The binder covered a surface of β-strands and flanking loops on a YwqK family antitoxin from Candidatus Binatus sp., where exposed hydrophobic and aromatic side chains lay among charged ones. All structures and binding effects described here, however plausible, are predictions rather than measurements.

Target sequence: MKTVNGQDVKEGPFVIYHDDGSKMLQGEYHDGKQTGEWTRWYDNGQKASVDHYKDGVQDGEHTGWYTDGKIAAIGMYRDGKRDGVWKRWDPQGFKNWEETYKDDKKIS

Starting design, a 65-residue minibinder: MSEAEEVVLAEVARLAADDDVDVDPTDPDSIRAAVAYLIYNDPDAEPLLAPFRRELRRIIRELER

Predicted starting complex, target first:
């Protein structure tokens, strides 16, 4: 936390926890905006997502998991929008497929 | 409202705004509607929102008092 022009803004490493003390959300702020890598965890300790931010907007890799630890999605964001090839898995892990996005719109 | 709850609400509001849904952070029905909308319409919403499930329920209960 830092004060800029009389206002407190979040700055530097940040973490919040579930009621049981395990991590819920972890990352970094710069000038009050999410920056770099951010990790979210389910309350069972399993990672839920890893995302990347630039000036508070999703930009970079996204990885998402189901609550049992199986992979759910890998893809890229650009300026907060899905962009390029996304790989997806069904919850049982039996099948996977690819979807291609431009500006959050699935084009194949 | 705790710092964790403020951050959780901000996350919901940010995700909803990407879909042009405004969230009234003082209205528990507005929060419920936004979360339901995201879960139904965004294939990637679950790993972004499910970690906050307990906190969201707590926020809603506090607002309904």
């Amino acid at each position: 936390m830092k004060t800029v022009n009389g206002q407190d803004v979040k700055e530097g490493p940040f973490v919040i926890y579930h009621d049981d003390g395990s991590k819920m959300l972890q990352g970094e702020y710069h000038d009050g905006k999410q920056t770099g890598e951010w990790t979210r965890w389910y309350d069972n300790g399993q990672k839920a997502s890893v995302d990347h931010y630039k000036d508070g907007v999703q930009d970079g890799e996204h990885t998402g998991w189901y609550t049992d630890g199986k992979i759910a999605a890998i893809g890229m964001y650009r300026d907060g929008k899905r962009d390029g090839v996304w790989k997806r898995w069904d919850p049982q892990g039996f099948k996977n497929w690819e979807e291609t996005y431009k500006d959050d719109k699935k084009i194949s | 409202m705790s710092e964790a709850e403020e951050v959780v609400l901000a996350e919901v509001a940010r995700l909803a705004a990407d879909d042009d849904v405004d969230v009234d952070p003082t209205d528990p029905d507005s929060i419920r509607a936004a979360v339901a909308y995201l879960i139904y319409n965004d294939p990637d919403a679950e790993p972004l929102l499910a970690p906050f499930r307990r906190e969201l329920r707590r926020i809603i209960r506090e607002l309904e008092r």

Binder helix 1 lay across target F14 and I16, the loop before helix 3 met target R82 and R88, and helix 3 ran from target A48 toward target M24 and D19.

## Design 1: P47Q

Binder P47, in helix 3, rested on target A48. When it was replaced by glutamine, predicted binding went up, and this design became the current lead. Q47 kept that contact and also reached target G64 and W65, although binder D44 left target W86. The longer side chain probably covered strand surface that proline could not reach.

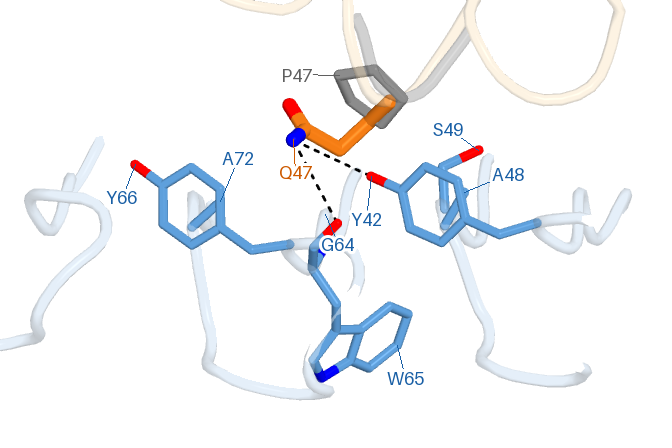
P47Q near target A48, G64 and W65, with the old side chain gray, the new one orange and target residues blue. Dashes in these pictures mark polar contacts in a single prediction; the text follows the consensus of the predictions, so the two can differ.

## Design 2: L48I

Binder L48, in helix 3, lay against target R40. Modelled engagement of the target by the L48I variant waned sharply, and the lead stood. Isoleucine still met R40, but binder Q47 lost target W65 and binder F52 lost target L25. Branching near the backbone may have disturbed these neighbours in this particular sequence.

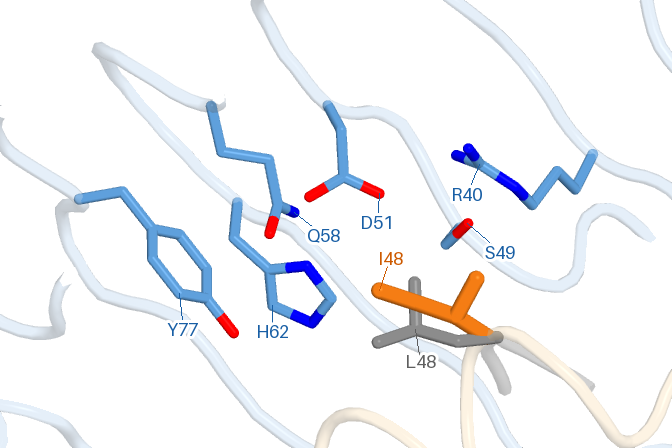
L48I beside target R40, S49 and D51.

## Design 3: D18R and F52Y

Binder D18, in helix 1, only grazed the target, while F52, in helix 3, contacted target M24, L25 and R40. Together, D18R and F52Y were expected to strengthen the complex, and both joined P47Q in the current lead. Y52 stayed on target M24 and hydrogen-bonded to target R40, whereas R18 approached the like-charged target R82. The tyrosine hydroxyl offered a plausible explanation, but neither substitution was tested alone.

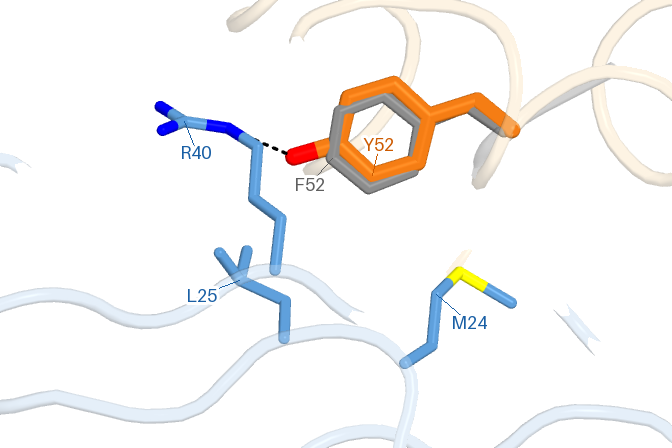
F52Y with target M24, L25 and R40.

## Design 4: A4G

Binder A4, in helix 1, sat against target I16. The computed effect of A4G on binding was negative, and it was dropped. Glycine hardly reached I16. Removing the methyl group probably cost hydrophobic contact and may have loosened the helix.

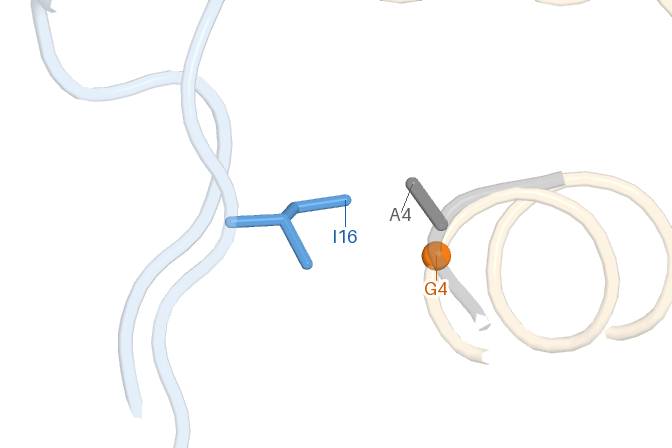
A4G opposite target I16.

## Design 5: E3L, V8A and Q47K

In binder helix 1, E3 formed a salt bridge with target K10 and touched target F14, while V8 skimmed target I16 and M24. Binder Q47 now hydrogen-bonded to target Y42 and the backbone of target W65. For predicted binding, the three substitutions were highly detrimental, and none was kept. No reliable binding pose emerged, so contacts could not explain the loss.

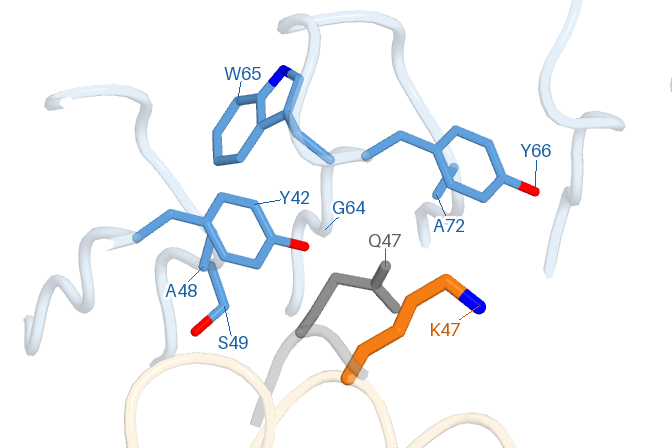
Q47K near target Y42, G64 and W65.

## Design 6: I39T, Q47R and E55P

Binder I39, in helix 2, had no stable target contact, Q47 bonded to target Y42 and W65, and E55, in helix 3, touched target M24 near target D19. With all three substituted, predicted binding went down, leaving the lead unchanged. T39 remained off the interface and P55 kept target M24. R47 met target G64 and A72, but lacked glutamine's hydrogen bonds and approached target R88. Binder P43 and L48 also lost contacts. Charge repulsion and a proline within the helix could both have contributed.

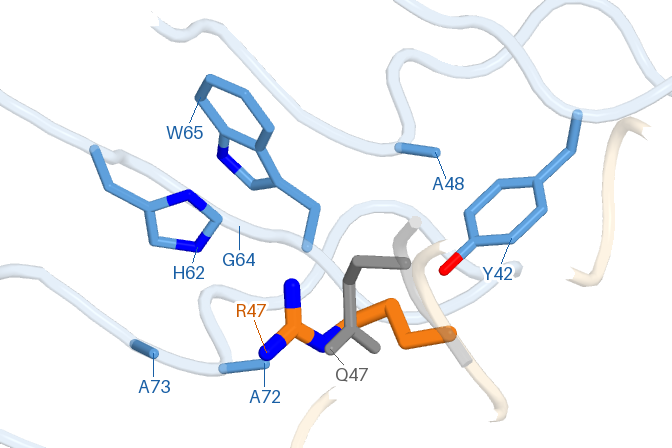
Q47R near target Y42, G64, W65 and A72.

## Design 7: Q47M, L48R and P51K

In binder helix 3, Q47 bonded to target Y42 and W65, L48 touched target R40, and P51 nestled against target W41, Y42 and A48. Predicted engagement by the triple variant fell steeply, and it was discarded. The binder could not be placed with confidence. Two added positive charges near target R40 may have been unfavourable, as may the removal of glutamine's amide.

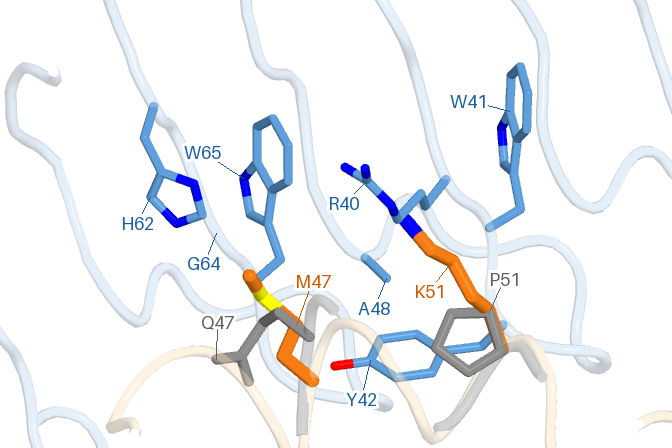
Q47M and P51K laid onto the earlier design's pose, with target R40, W41, Y42 and W65.

## Design 8: A10R and Y37Q

Neither binder A10, in helix 1, nor Y37, in helix 2, touched the target consistently. A10R with Y37Q was expected to weaken the complex greatly, and the lead stood. The new residues also made no lasting contact. Binder A4 lost target I16 and binder P43 lost target R82, while binder E55 gained a hydrogen bond to target H18. These shifts gave no clear explanation, though an effect on the binder's fold was possible.

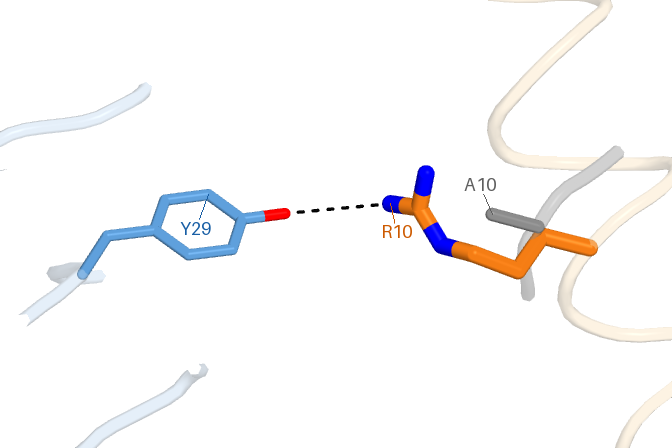
A10R with target Y29.

## Design 9: P43E, Q47W and Y52M

Binder loop residue P43 lay against target R82 and R88, Q47 bonded to target Y42 and W65, and Y52 engaged target M24 and R40. The predicted effect of replacing all three was strongly negative, and none was retained. E43 had no stable contact, W47 rested only on target A72, and M52 scarcely reached target M24. Lost packing and hydrogen bonds at several sites probably added up.

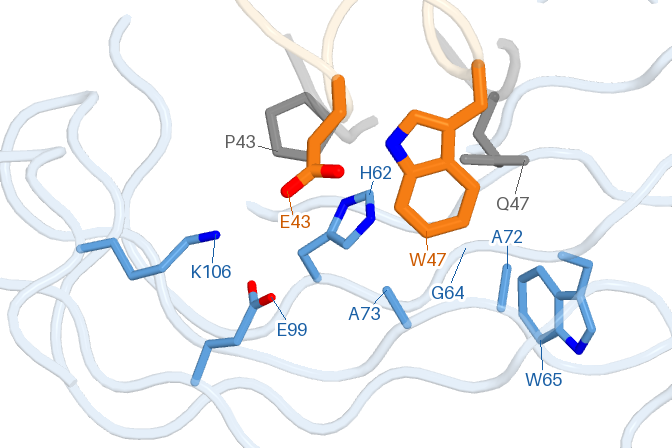
Q47W and P43E with target G64, W65, A72 and E99.

## Design 10: Y52I and R58K

In binder helix 3, Y52 touched target M24 and bonded to target R40, and R58 formed a salt bridge with target D19. For modelled binding, Y52I with R58K was severely detrimental, so the lead remained. K58 preserved the salt bridge and I52 still met target M24, but the bond to target R40 vanished, as did that from binder Q47 to target Y42. This suggested, without isolating it, a role for the tyrosine.

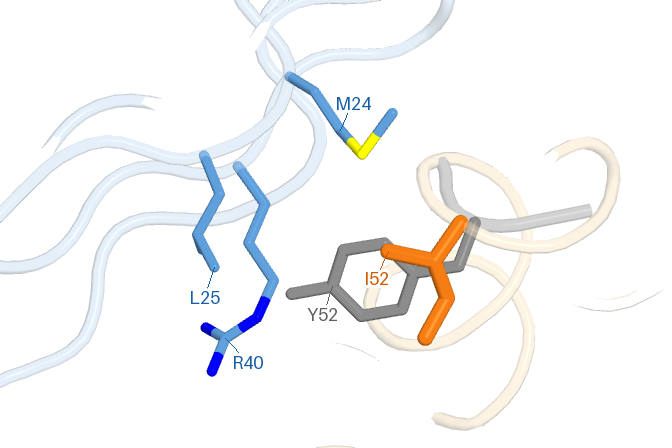
Y52I beside target M24, L25 and R40.

## Design 11: P51V

Binder P51 fitted against target W41, Y42 and A48. When valine took its place, predicted binding declined, and the lead kept proline. V51 retained both aromatic contacts but not target A48. Among other shifts, binder E3 lost its salt bridge with target K10 and binder A4 left target I16, suggesting that this version of the binder sat differently on the sheet.

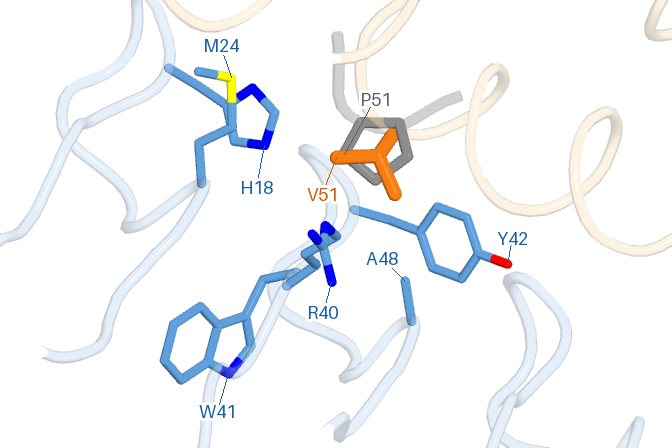
P51V with target W41, Y42 and A48.

## Design 12: E3L, V8L and E55I

Binder E3 paired with target K10 and touched target F14, V8 brushed target I16 and M24, and E55 lay on target M24. Computed engagement by the triple variant waned, and it was set aside. L3 kept target F14 and L8 reached target I16, but I55 made no stable contact. The added hydrophobic contact apparently did not offset the losses, which included the salt bridge and the bond from binder Q47 to target Y42.

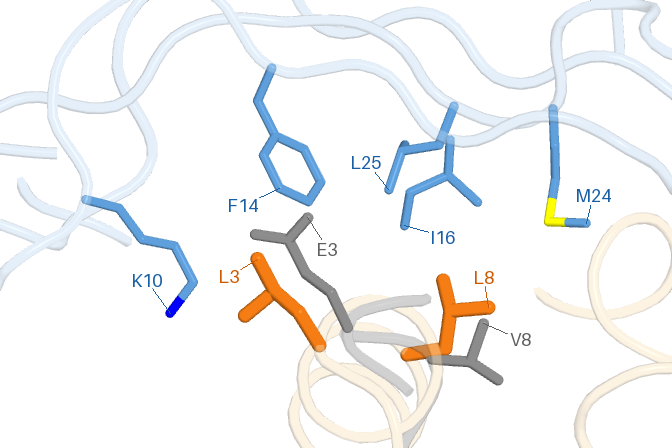
E3L and V8L near target K10, F14, I16 and M24.

## Design 13: E11R and Q47I

Binder E11, in helix 1, hydrogen-bonded to target Q34 and formed a salt bridge with target R40, while Q47 bonded to target Y42 and W65. E11R with Q47I was expected to weaken the complex substantially, and neither was adopted. No dependable pose was found. Reversing the charge beside target R40 and removing glutamine's hydrogen bonds were both plausible causes.

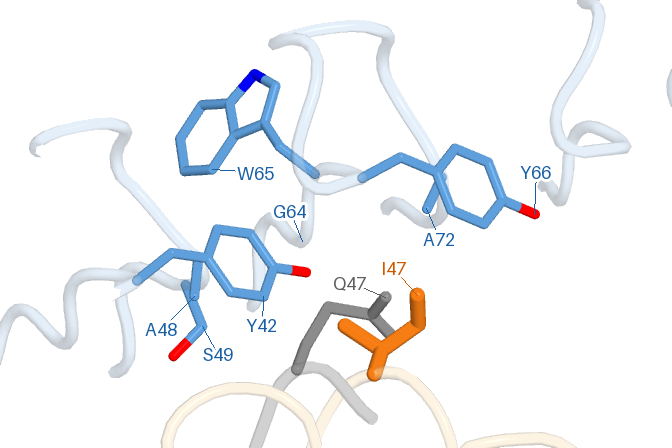
Q47I near target Y42, A48 and W65.

## Design 14: E11L, D44E and E46Y

Binder E11 engaged target Q34 and R40, loop residue D44 formed salt bridges with target R82 and R88, and E46, in helix 3, grazed target Y42 and T67. The combined effect on predicted binding was strongly negative, and the lead was unchanged. The binder's placement was too uncertain to assign contacts, although leucine could not have reproduced the polar interactions of E11.

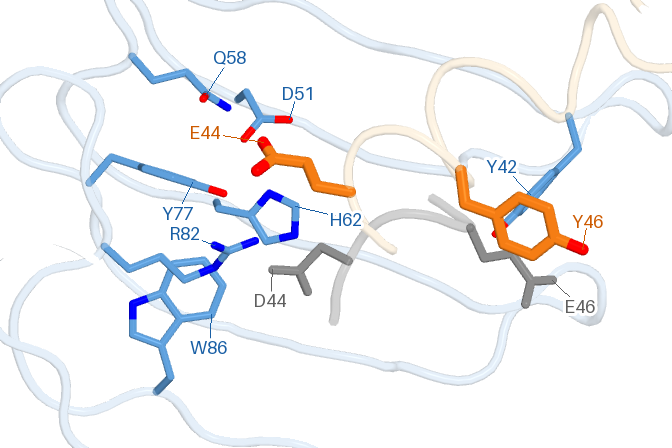
E46Y and D44E laid onto the earlier design's pose, with target Y42, Y77, R82 and W86.

## Design 15: A4L and Y52H

Binder A4 touched target I16, and Y52 engaged target M24 and R40. For computed binding, A4L with Y52H was highly detrimental, and both were dropped. L4 reached target I16 and M24, while H52 kept target M24 without bonding to target R40. New contacts formed with target Y77, but salt bridges to target K10 and R88 and the bond to target Y42 disappeared. Histidine's shorter reach or leucine's bulk may have shifted the binder.

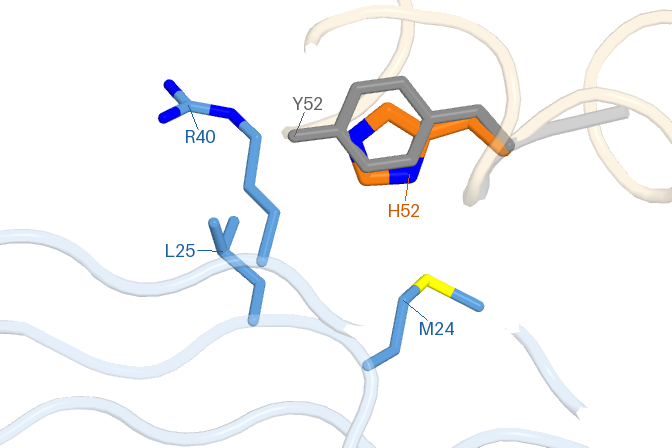
Y52H with target M24, L25 and R40.

## Design 16: V7T

Binder V7, in helix 1, rested on target F14. With threonine there, predicted binding stayed about level, and the lead kept valine. T7 contacted target F14 and I16, its similar size and shape probably preserving the fit.

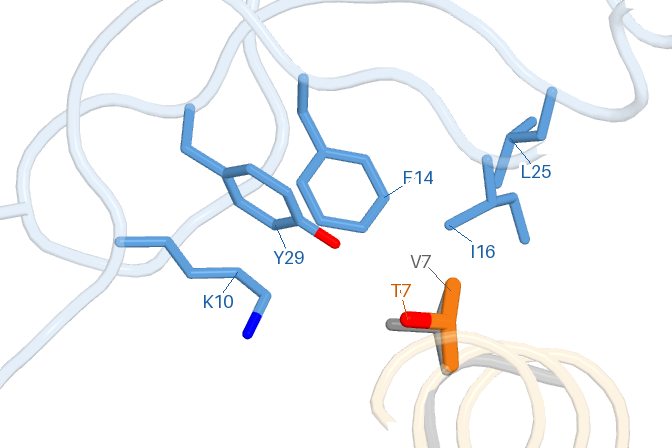
V7T beside target F14 and I16.

## Design 17: A4T, E5Q and R14L

In binder helix 1, A4 touched target I16, E5 had no stable contact, and R14 lay against and hydrogen-bonded to target Y53, close to the like-charged target R40. Predicted engagement by the triple variant intensified, making it the current lead. T4 met target M24, Q5 stayed off the interface, and L14 merely brushed target Q34. Binder E11 gained target L25, while binder E55 left target M24. Relief of repulsion may have outweighed the lost Y53 contacts, but the individual contributions were unresolved.

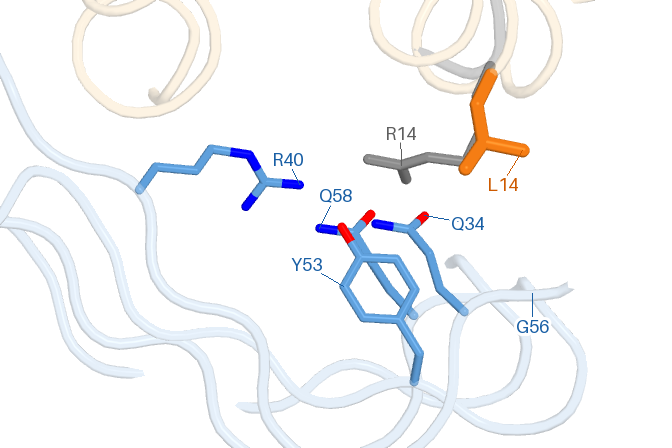
R14L near target Q34, R40 and Y53.

## Design 18: L48I

Binder L48 still lay against target R40 in the current lead. Here L48I was expected to leave the complex about as strong, and it was not carried forward. I48 kept its contact, binder Q47 lost its hydrogen bonds and E11 left target L25, while binder D44 gained target W86. The contacts did not readily explain the contrast with design 2; the cost of isoleucine apparently depended on the surrounding sequence.

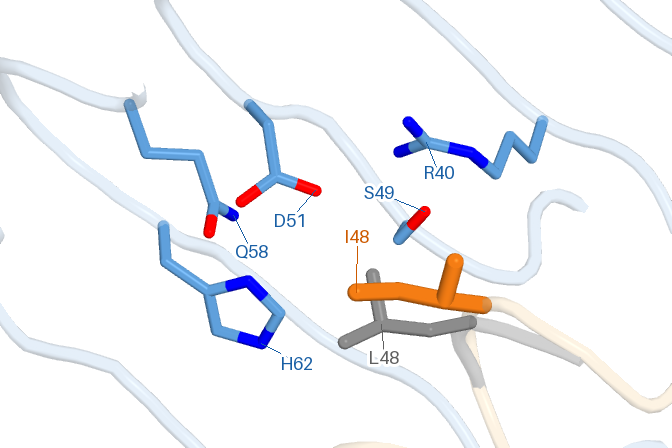
L48I with target R40, S49 and D51.

## Design 19: E11D and P51V

Binder E11 contacted target L25, Q34 and R40, and P51 contacted target W41, Y42 and A48. The modelled effect of E11D with P51V was roughly neutral, and the lead stood. D11 kept only the salt bridge to target R40, and V51 kept the two aromatic contacts, which may have sufficed. Either E11D or the newer helix 1 substitutions could have accounted for the difference from design 11.

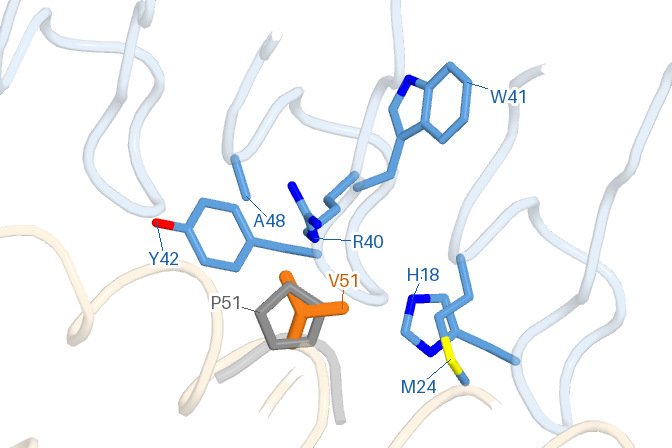
P51V beside target R40, W41, Y42 and A48.

## Final design and target preferences

Design 17 was the best overall, with predicted binding far better than at the start. It carried A4T, E5Q, R14L, D18R, P47Q and F52Y.

Final sequence: MSETQEVVLAEVALLAARDDVDVDPTDPDSIRAAVAYLIYNDPDAEQLLAPYRRELRRIIRELER

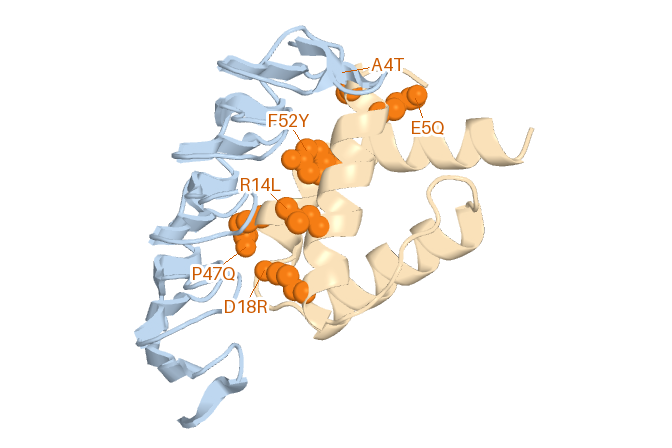
The final complex, with the target pale blue, the binder pale orange and side chains that differ from the start as orange spheres.

In binder helix 3, the predictions favoured side chains that combined packing with hydrogen bonding: glutamine at 47 against target Y42, G64 and W65, and tyrosine at 52 against target M24 and R40. Only the glutamine's benefit was isolated. Leucine at 48 and proline at 51 were the safer choices against target R40, W41 and Y42, with isoleucine and valine, respectively, tolerated only in some contexts.

Around this centre, the favoured designs matched the target's charges. They placed acids at binder position 3 for target K10, at 11 for target R40, and at 42 and 44 for the target R82 and R88 patch, with arginines at 54 and 58 for target D19. Small side chains suited the hydrophobic strip of target F14, I16 and M24: alanine or threonine at binder position 4, and valine or threonine at 7.

The predictions argued against glycine at binder position 4. Less certainly, because the substitutions came in groups, they also disfavoured positive charge at 11, 14, 47, 48 or 51, hydrophobic replacements for binder E3, E11 or Q47, and exchanging binder Y52 for methionine, isoleucine or histidine.